# Side-chain replacements in a minibinder against a DUF192 protein

The target was a DUF192 domain-containing protein from a Rhodospirillaceae bacterium. Its site consisted mostly of loops, with hydrophobic side chains lying beside a run of basic residues.

Target sequence: MKKRLLFFSLIYLMFHQCSYAADFNISKISILRDGFPRHEFVVELATTEQERSLGLMFRKKLPQNRGMLFIYKSERVVRMWMKNTFIPLDMLFLDKNGFITHLVKETRPLSLEIISSMGNVLGVLELLGGTSEKLGIRIGDRVEHVAFGS

The starting binder had 71 residues and three helices: MSEERRRLLAELAAIFRKVRSEGGRPLTEAELERVQELLAELDDTARSAADRAEIDREYDETVERLFRPDR

The two are predicted to dock like this:
């Protein structure tokens, strides 16, 4: 009886520790051109309204191999901004199949200007500003992730 | 964590907490200047690359705790 109760308590604590330590979920993505993988990133996922609203606000650094992938429940016109965002970003707007349909490079930190997806998108990939130019990422490239594709 | 880093992180947290409590408004010019000063002082406490990484982690945790729905 006591050993079984202690065992359940330990498992309970382990689950609460993992849950307590969880922040944004993390995922690998690839950017493909003509079906061939060209670049890989490790991204944080913003899938809830709270996560998307916070985004990369207040972050002081973003490594070039990292980013944030915003995922919406359905395609819509998405509006982004740089409010309280210290890091310049490249914003890659992704249709339901993960294709980049609009790309805004080198966003201005702290700007309150609205940056529109310019059409229906399912997600937005944010990378460190300058990454798209450095790596040759362009409209028509495809982000591979389980959130995209039917 | 040193007492100096704790004080710097606490002041940063206080600024961000106020912004959150006021509807997530943009930082004022004075707040931004103070944040930039505090970040510079925080970075100046680093004595090694490992120390720098720990400071960055502590900073990110501080920000994340302020903006979690169930903190």
């Amino acid at each position: 009886m006591k050993k079984r109760l202690l065992f359940f308590s330990l498992i309970y604590l382990m689950f609460h520790q993992c849950s307590y330590a969880a922040d944004f979920n993390i995922s690998k993505i690839s950017i493909l051109r003509d079906g061939f993988p060209r670049h890989e990133f490790v991204v944080e996922l913003a899938t809830t309204e709270q996560e998307r609203s916070l985004g990369l606000m207040f972050r002081k650094k973003l490594p070039q191999n990292r980013g944030m992938l915003f995922i919406y429940k359905s395609e819509r016109v998405v509006r982004m901004w740089m409010k309280n965002t210290f890091i310049p970003l490249d914003m890659l707007f992704l249709d339901k199949n993960g294709f980049i349909t609009h790309l805004v490079k080198e966003t201005r930190p702290l700007s309150l200007e609205i940056i529109s997806s310019m059409g229906n998108v399912l997600g937005v990939l944010e990378l460190l500003g300058g990454t798209s130019e450095k790596l040759g990422i362009r409209i028509g490239d495809r982000v591979e992730h389980v959130a995209f594709g039917s | 964590m040193s007492e100096e880093r704790r004080r710097l992180l606490a002041e940063l947290a206080a600024i961000f907490r106020k912004v959150r409590s006021e509807g997530g408004r943009p930082l004022t010019e004075a707040e931004l200047e103070r944040v930039q000063e505090l970040l510079a002082e925080l970075d100046d406490t680093a004595r090694s690359a490992a120390d720098r990484a720990e400071i960055d982690r502590e900073y990110d945790e501080t920000v994340e705790r302020l903006f979690r729905p169930d903190r």

All structures and binding effects described here were computed rather than measured, and remain predictions however plausible.

In the starting model, binder Phe16, Tyr59 and Val63 gathered around target Phe58, while binder Leu27 and Val35 met target Phe86. The loop after binder helix 1 hydrogen-bonded to target Lys83 and Asn84, and binder aspartates paired with target Lys60 and Lys61. Each variant was compared with the parent sequence, meaning the best design up to that point.

## 1. Leucine 39 to phenylalanine

This replacement in helix 2 scored far above the starting design. Leucine had rested against target Lys60, whereas phenylalanine reached both Lys60 and Phe86. The added aromatic packing probably outweighed two losses: the salt bridge from binder Asp56 to target Lys60, and the contact of binder Val63 with target Phe58. The variant became the parent sequence.

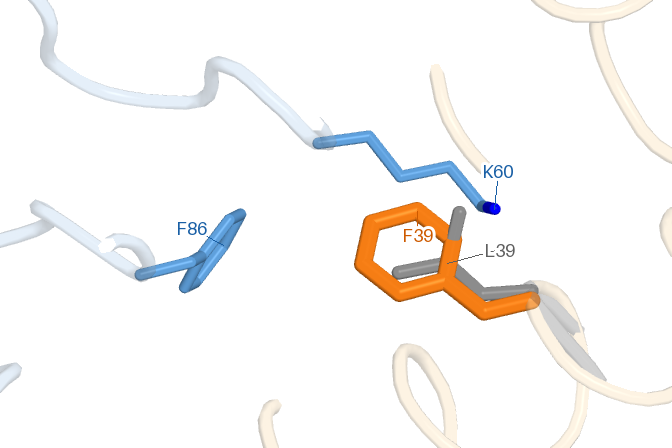
Leucine 39 (gray, old) to phenylalanine (orange, new), with target Lys60 and Phe86 in blue. In every panel, a dashed line is a polar contact in that particular model; the discussion ignores those that don't recur across predictions.

## 2. Glutamate 29 to proline

Proline at this helix 2 position was predicted to be deleterious and was not kept. Neither residue held a steady contact with the target, yet the binder docked differently. Direct contacts did not explain the result, although proline may have constrained the backbone near the preceding loop.

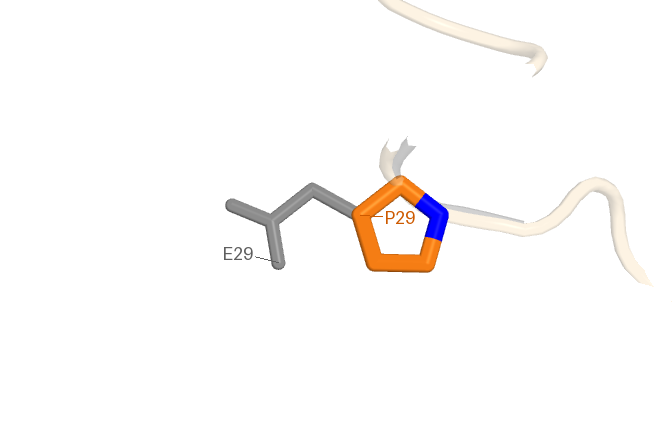
Glutamate 29 to proline, with no target residue near enough to show.

## 3. Tyrosine 59 to phenylalanine

The variant scored far below the parent sequence. In helix 3, tyrosine had hydrogen-bonded to the backbone of target Phe58 and leaned on Lys60. With phenylalanine, the binder could not be placed reliably. Because only the hydroxyl was removed, its hydrogen bond appeared to be an important anchor.

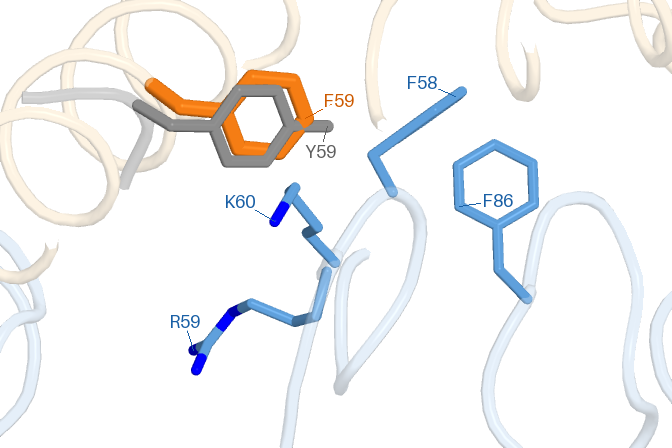
Tyrosine 59 to phenylalanine, with target Phe58, Arg59, Lys60 and Phe86.

## 4. Leucine 32 to lysine

A strongly deleterious effect was predicted for this helix 2 replacement. Leucine had lain against target Leu110, and the lysine variant gave no dependable binding mode. A long, charged side chain was probably ill suited to that nonpolar neighbour.

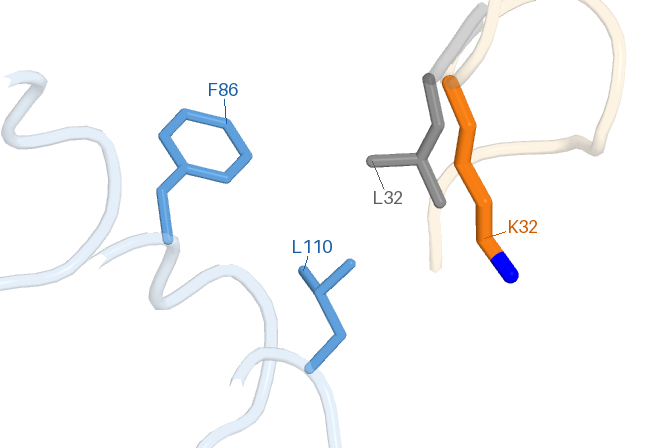
Leucine 32 to lysine, with target Phe86 and Leu110.

## 5. Phenylalanine 67 to valine

With valine in this helix 3 position, the design scored far below the parent sequence. The ring had covered target Leu54 and Phe58, but valine only grazed Leu54. The binder shifted, and its Pro69 lost contact with target Gln50. Valine, though hydrophobic, seemed too short to span the patch.

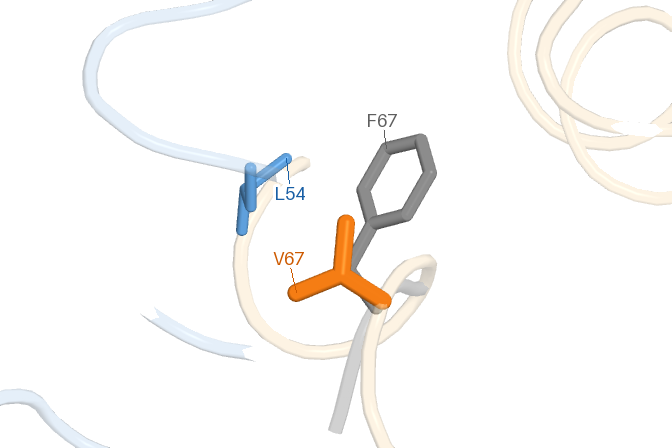
Phenylalanine 67 to valine, with target Leu54.

## 6. Phenylalanine 16 to leucine

This helix 1 variant scored below the parent sequence. Phenylalanine had touched both target Phe58 and Phe86, while leucine retained only Phe58. Binder Leu27 also lost its packing against target Asn84. New contacts from binder Leu32, Asp56 and Val63 did not compensate, suggesting that the larger ring fitted better here.

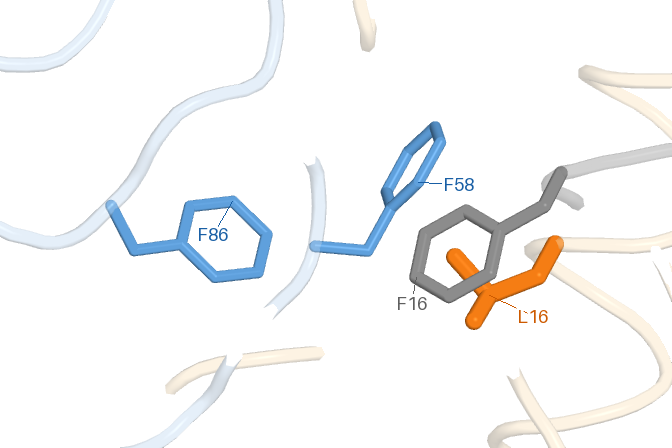
Phenylalanine 16 to leucine, with target Phe58 and Phe86.

## 7. Positions 16, 25, 60 and 68

Phenylalanine 16 to glutamate, arginine 25 to leucine, aspartate 60 to leucine and arginine 68 to valine were together predicted to be strongly deleterious. No reliable complex emerged. Previously, binder Phe16 had contacted target Phe58 and Phe86, Arg25 had made a backbone hydrogen bond to target Asn84, and Arg68 had paired with target Asp23. Binder Asp60 had no steady partner. A charge beside the aromatic rings was a plausible cause, but the effects could not be separated.

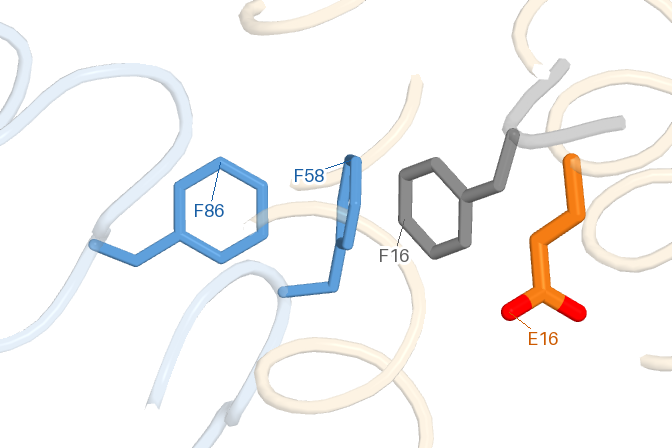
Phenylalanine 16 to glutamate, with target Phe58 and Phe86.

## 8. Leucine 27 to serine

Serine in the loop after helix 1 scored far below leucine and left the binder's placement uncertain. Leucine had made a backbone hydrogen bond to target Asn84 and nestled against Asn84 and Phe86. Serine can offer the same backbone bond, so the missing hydrophobic side chain was the likelier cause.

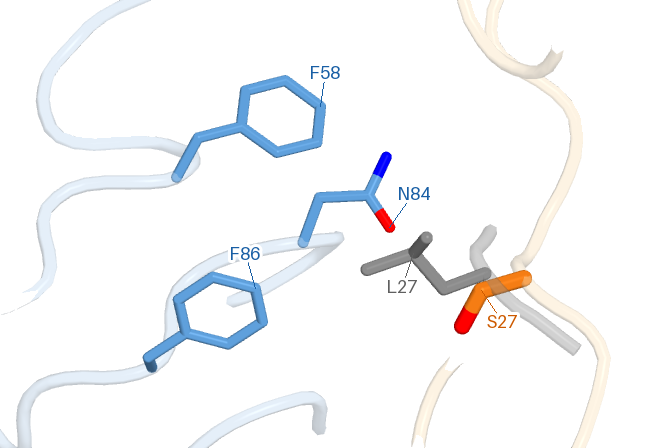
Leucine 27 to serine, with target Phe58, Asn84 and Phe86.

## 9. Arginine 68 to leucine

This replacement in the binder's C-terminal tail was predicted to be highly deleterious. Arginine had formed a salt bridge with target Asp23, whereas leucine met target Leu112 in a different docking arrangement. The polar link to Asp23 may have helped orient the binder.

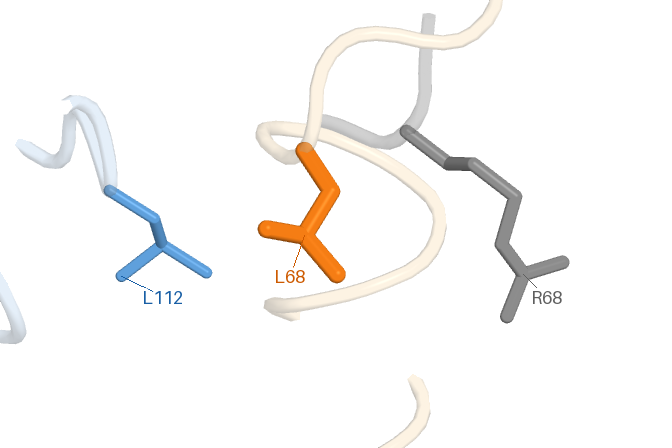
Arginine 68 to leucine, with target Leu112.

## 10. Phenylalanine 67 to serine

The serine variant scored far below the parent sequence. Packing against target Leu54 and Phe58 disappeared, serine found no lasting partner, and the binder sat differently. A small polar group presumably could not stand in for the ring's broad nonpolar surface.

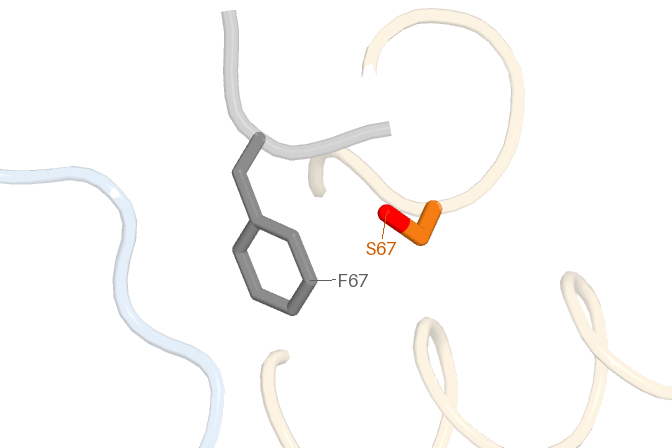
Phenylalanine 67 to serine, with no target residue within drawing range.

## 11. Phenylalanine 67 to arginine

Arginine at the same position was predicted to be strongly deleterious, and no well-defined complex resulted. Length alone was apparently insufficient, since a flexible, charged side chain is a poor match for target Leu54 and Phe58.

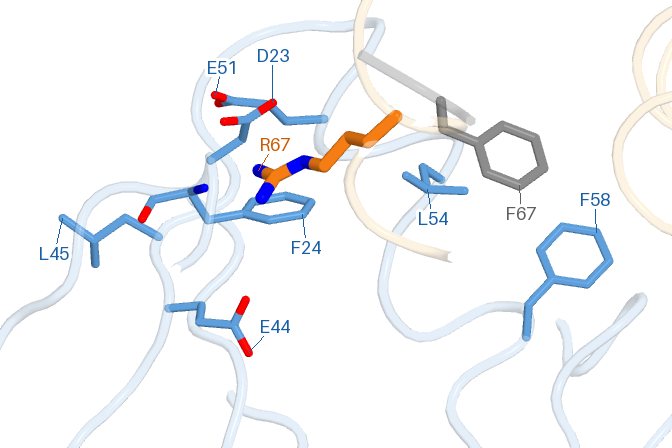
Phenylalanine 67 to arginine, with target residues including Asp23, Glu51, Leu54 and Phe58.

## 12. Positions 24, 32, 49 and 53

Glycine 24 to valine, leucine 32 to alanine, alanine 49 to aspartate and alanine 53 to glutamate were together predicted to be beneficial. In the binder loop, Val24 kept the backbone hydrogen bond to target Lys83 and added packing against Phe58. Binder Ala32 only brushed target Phe86 and Leu110, and positions 49 and 53 in helix 3 had no steady contacts before or after.

Elsewhere, binder Val19 reached target Phe58 and binder Asp56 regained its salt bridge to target Lys60, while binder Pro69 left target Gln50. Fuller coverage of Phe58 may have helped, although no replacement was tested alone. The tolerance of Ala32 suggested that lysine there had done harm through charge or length. All four replacements entered the parent sequence.

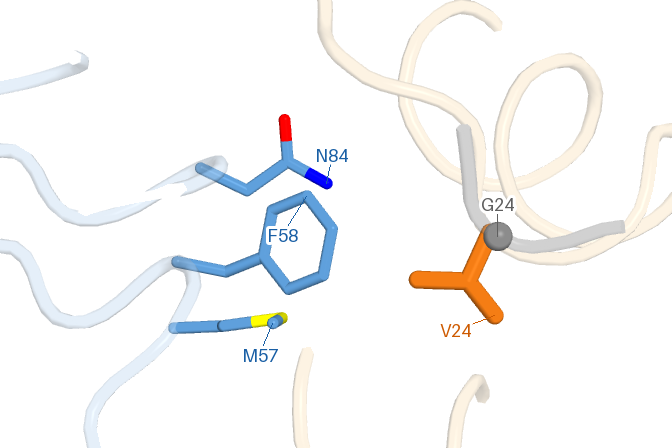
Glycine 24 to valine, with target Met57, Phe58 and Asn84.

## 13. Glutamine 36 to phenylalanine

This helix 2 variant scored far below the new parent sequence. Glutamine had only skimmed target Phe86, and with phenylalanine the docking became unreliable. That slight contact explained little, though a rigid ring may have crowded the interface.

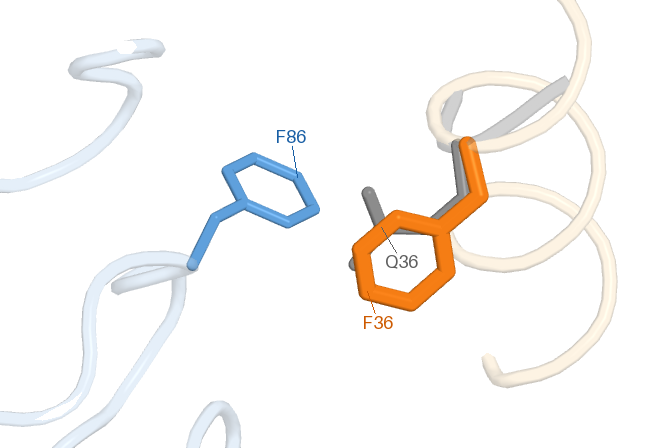
Glutamine 36 to phenylalanine, with target Phe86.

## 14. Arginine 68 to histidine

Histidine was predicted to be neutral, and arginine was retained. Both lay against target Asp23, with histidine making a hydrogen bond in place of the salt bridge. Together with the leucine result, this suggested that a polar partner for Asp23 mattered more than arginine itself.

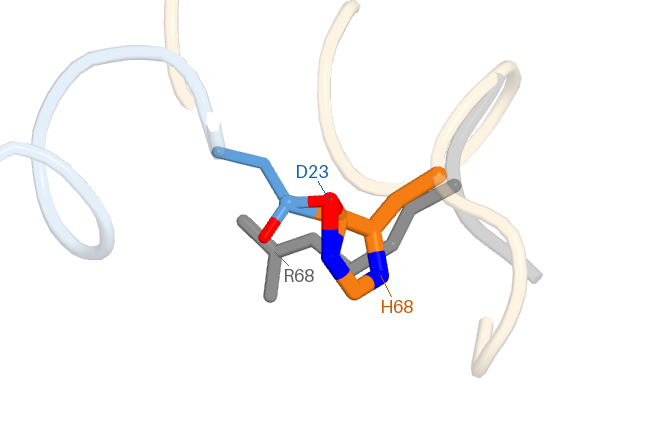
Arginine 68 to histidine, with target Asp23.

## 15. Positions 16, 36, 37 and 67

The combination of phenylalanine 16 to tyrosine, glutamine 36 to tyrosine, glutamate 37 to aspartate and phenylalanine 67 to serine scored far below the parent sequence. The binder docked differently, with its Tyr16 scarcely reaching target Phe58 and its Tyr36 lying against target Leu112. Binder Ser67 lost the contacts with target Leu54 and Phe58, and position 37 remained unengaged. Serine 67 had been strongly deleterious alone in an earlier parent, so it probably contributed.

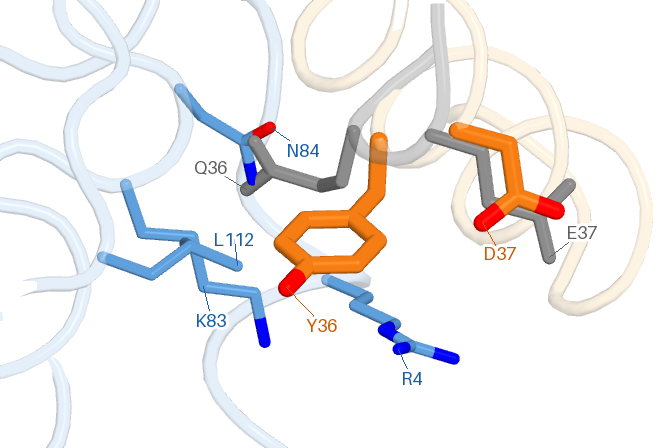
Glutamine 36 to tyrosine and glutamate 37 to aspartate, with target Arg4, Lys83, Asn84 and Leu112.

## 16. Arginine 71 to lysine

Lysine at the binder's C-terminus scored about level with arginine and was not adopted. A marginal contact with target Asp23 vanished, suggesting that it had contributed little.

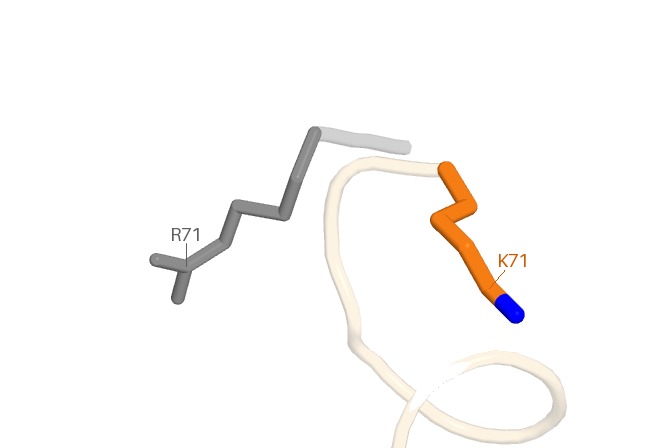
Arginine 71 to lysine, with no target residue close enough to appear.

## 17. Positions 35, 39, 66 and 67

Valine 35 to glutamine, phenylalanine 39 to asparagine, leucine 66 to tyrosine and phenylalanine 67 to tryptophan were jointly predicted to be strongly deleterious. The binder had no trustworthy placement. Its Val35 and Phe39 had both contacted target Phe86, so polar amides there probably weakened hydrophobic packing. Binder Leu66 had lacked a steady contact, and whether tryptophan alone could cover target Leu54 and Phe58 remained unresolved.

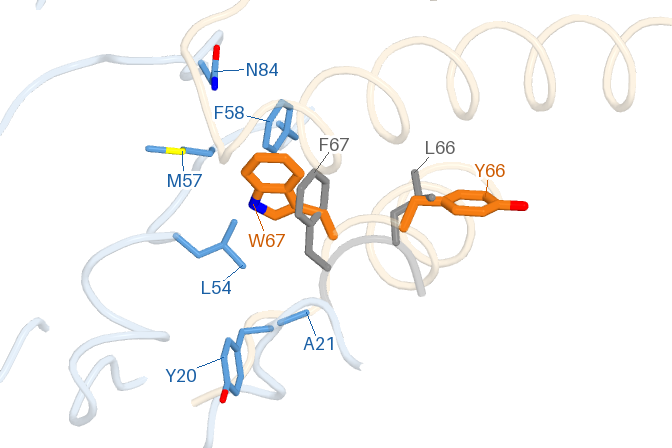
Phenylalanine 67 to tryptophan and leucine 66 to tyrosine, with target residues including Leu54, Met57, Phe58 and Asn84.

## Final design and target preferences

Variant 12 was the best overall and scored far above the start, with a confidently predicted interface. It carried Phe39 from variant 1, together with Val24, Ala32, Asp49 and Glu53.

Final sequence: MSEERRRLLAELAAIFRKVRSEGVRPLTEAEAERVQELFAELDDTARSDADREEIDREYDETVERLFRPDR

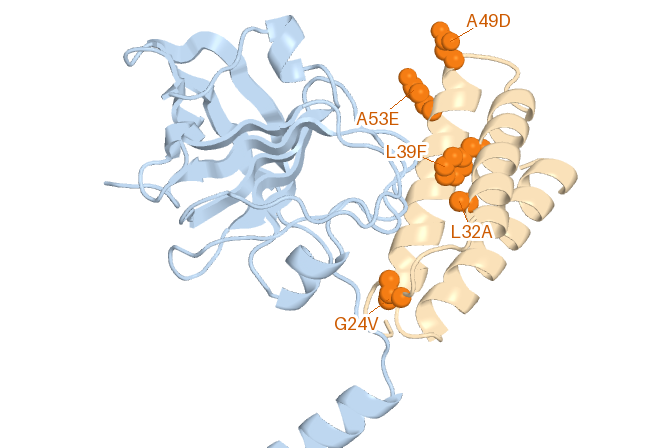
The final complex, with the target pale blue, the binder pale orange and side chains differing from the start as orange spheres.

The predictions favored hydrophobic coverage of the target's Phe58 and Phe86. Binder Phe16, Val19, Val24, Val63 and Phe67 surrounded the first, with Phe67 also reaching target Leu54, while binder Leu27, Val35 and Phe39 covered the second. Phenylalanine was preferred over the smaller aliphatic residues tried at positions 16, 39 and 67.

The favored polar anchors were the hydroxyl of binder Tyr59 and an arginine or histidine at position 68 facing target Asp23. The best model also retained backbone hydrogen bonds from binder positions 24, 25 and 27 to target Lys83 and Asn84, and salt bridges from binder Asp43 and Asp56 to the target's Lys60 and Lys61 pair.

The predictions disfavored small or charged residues at binder position 67, serine at 27, proline at 29, lysine at 32, phenylalanine at 36 or 59, and leucine at 68.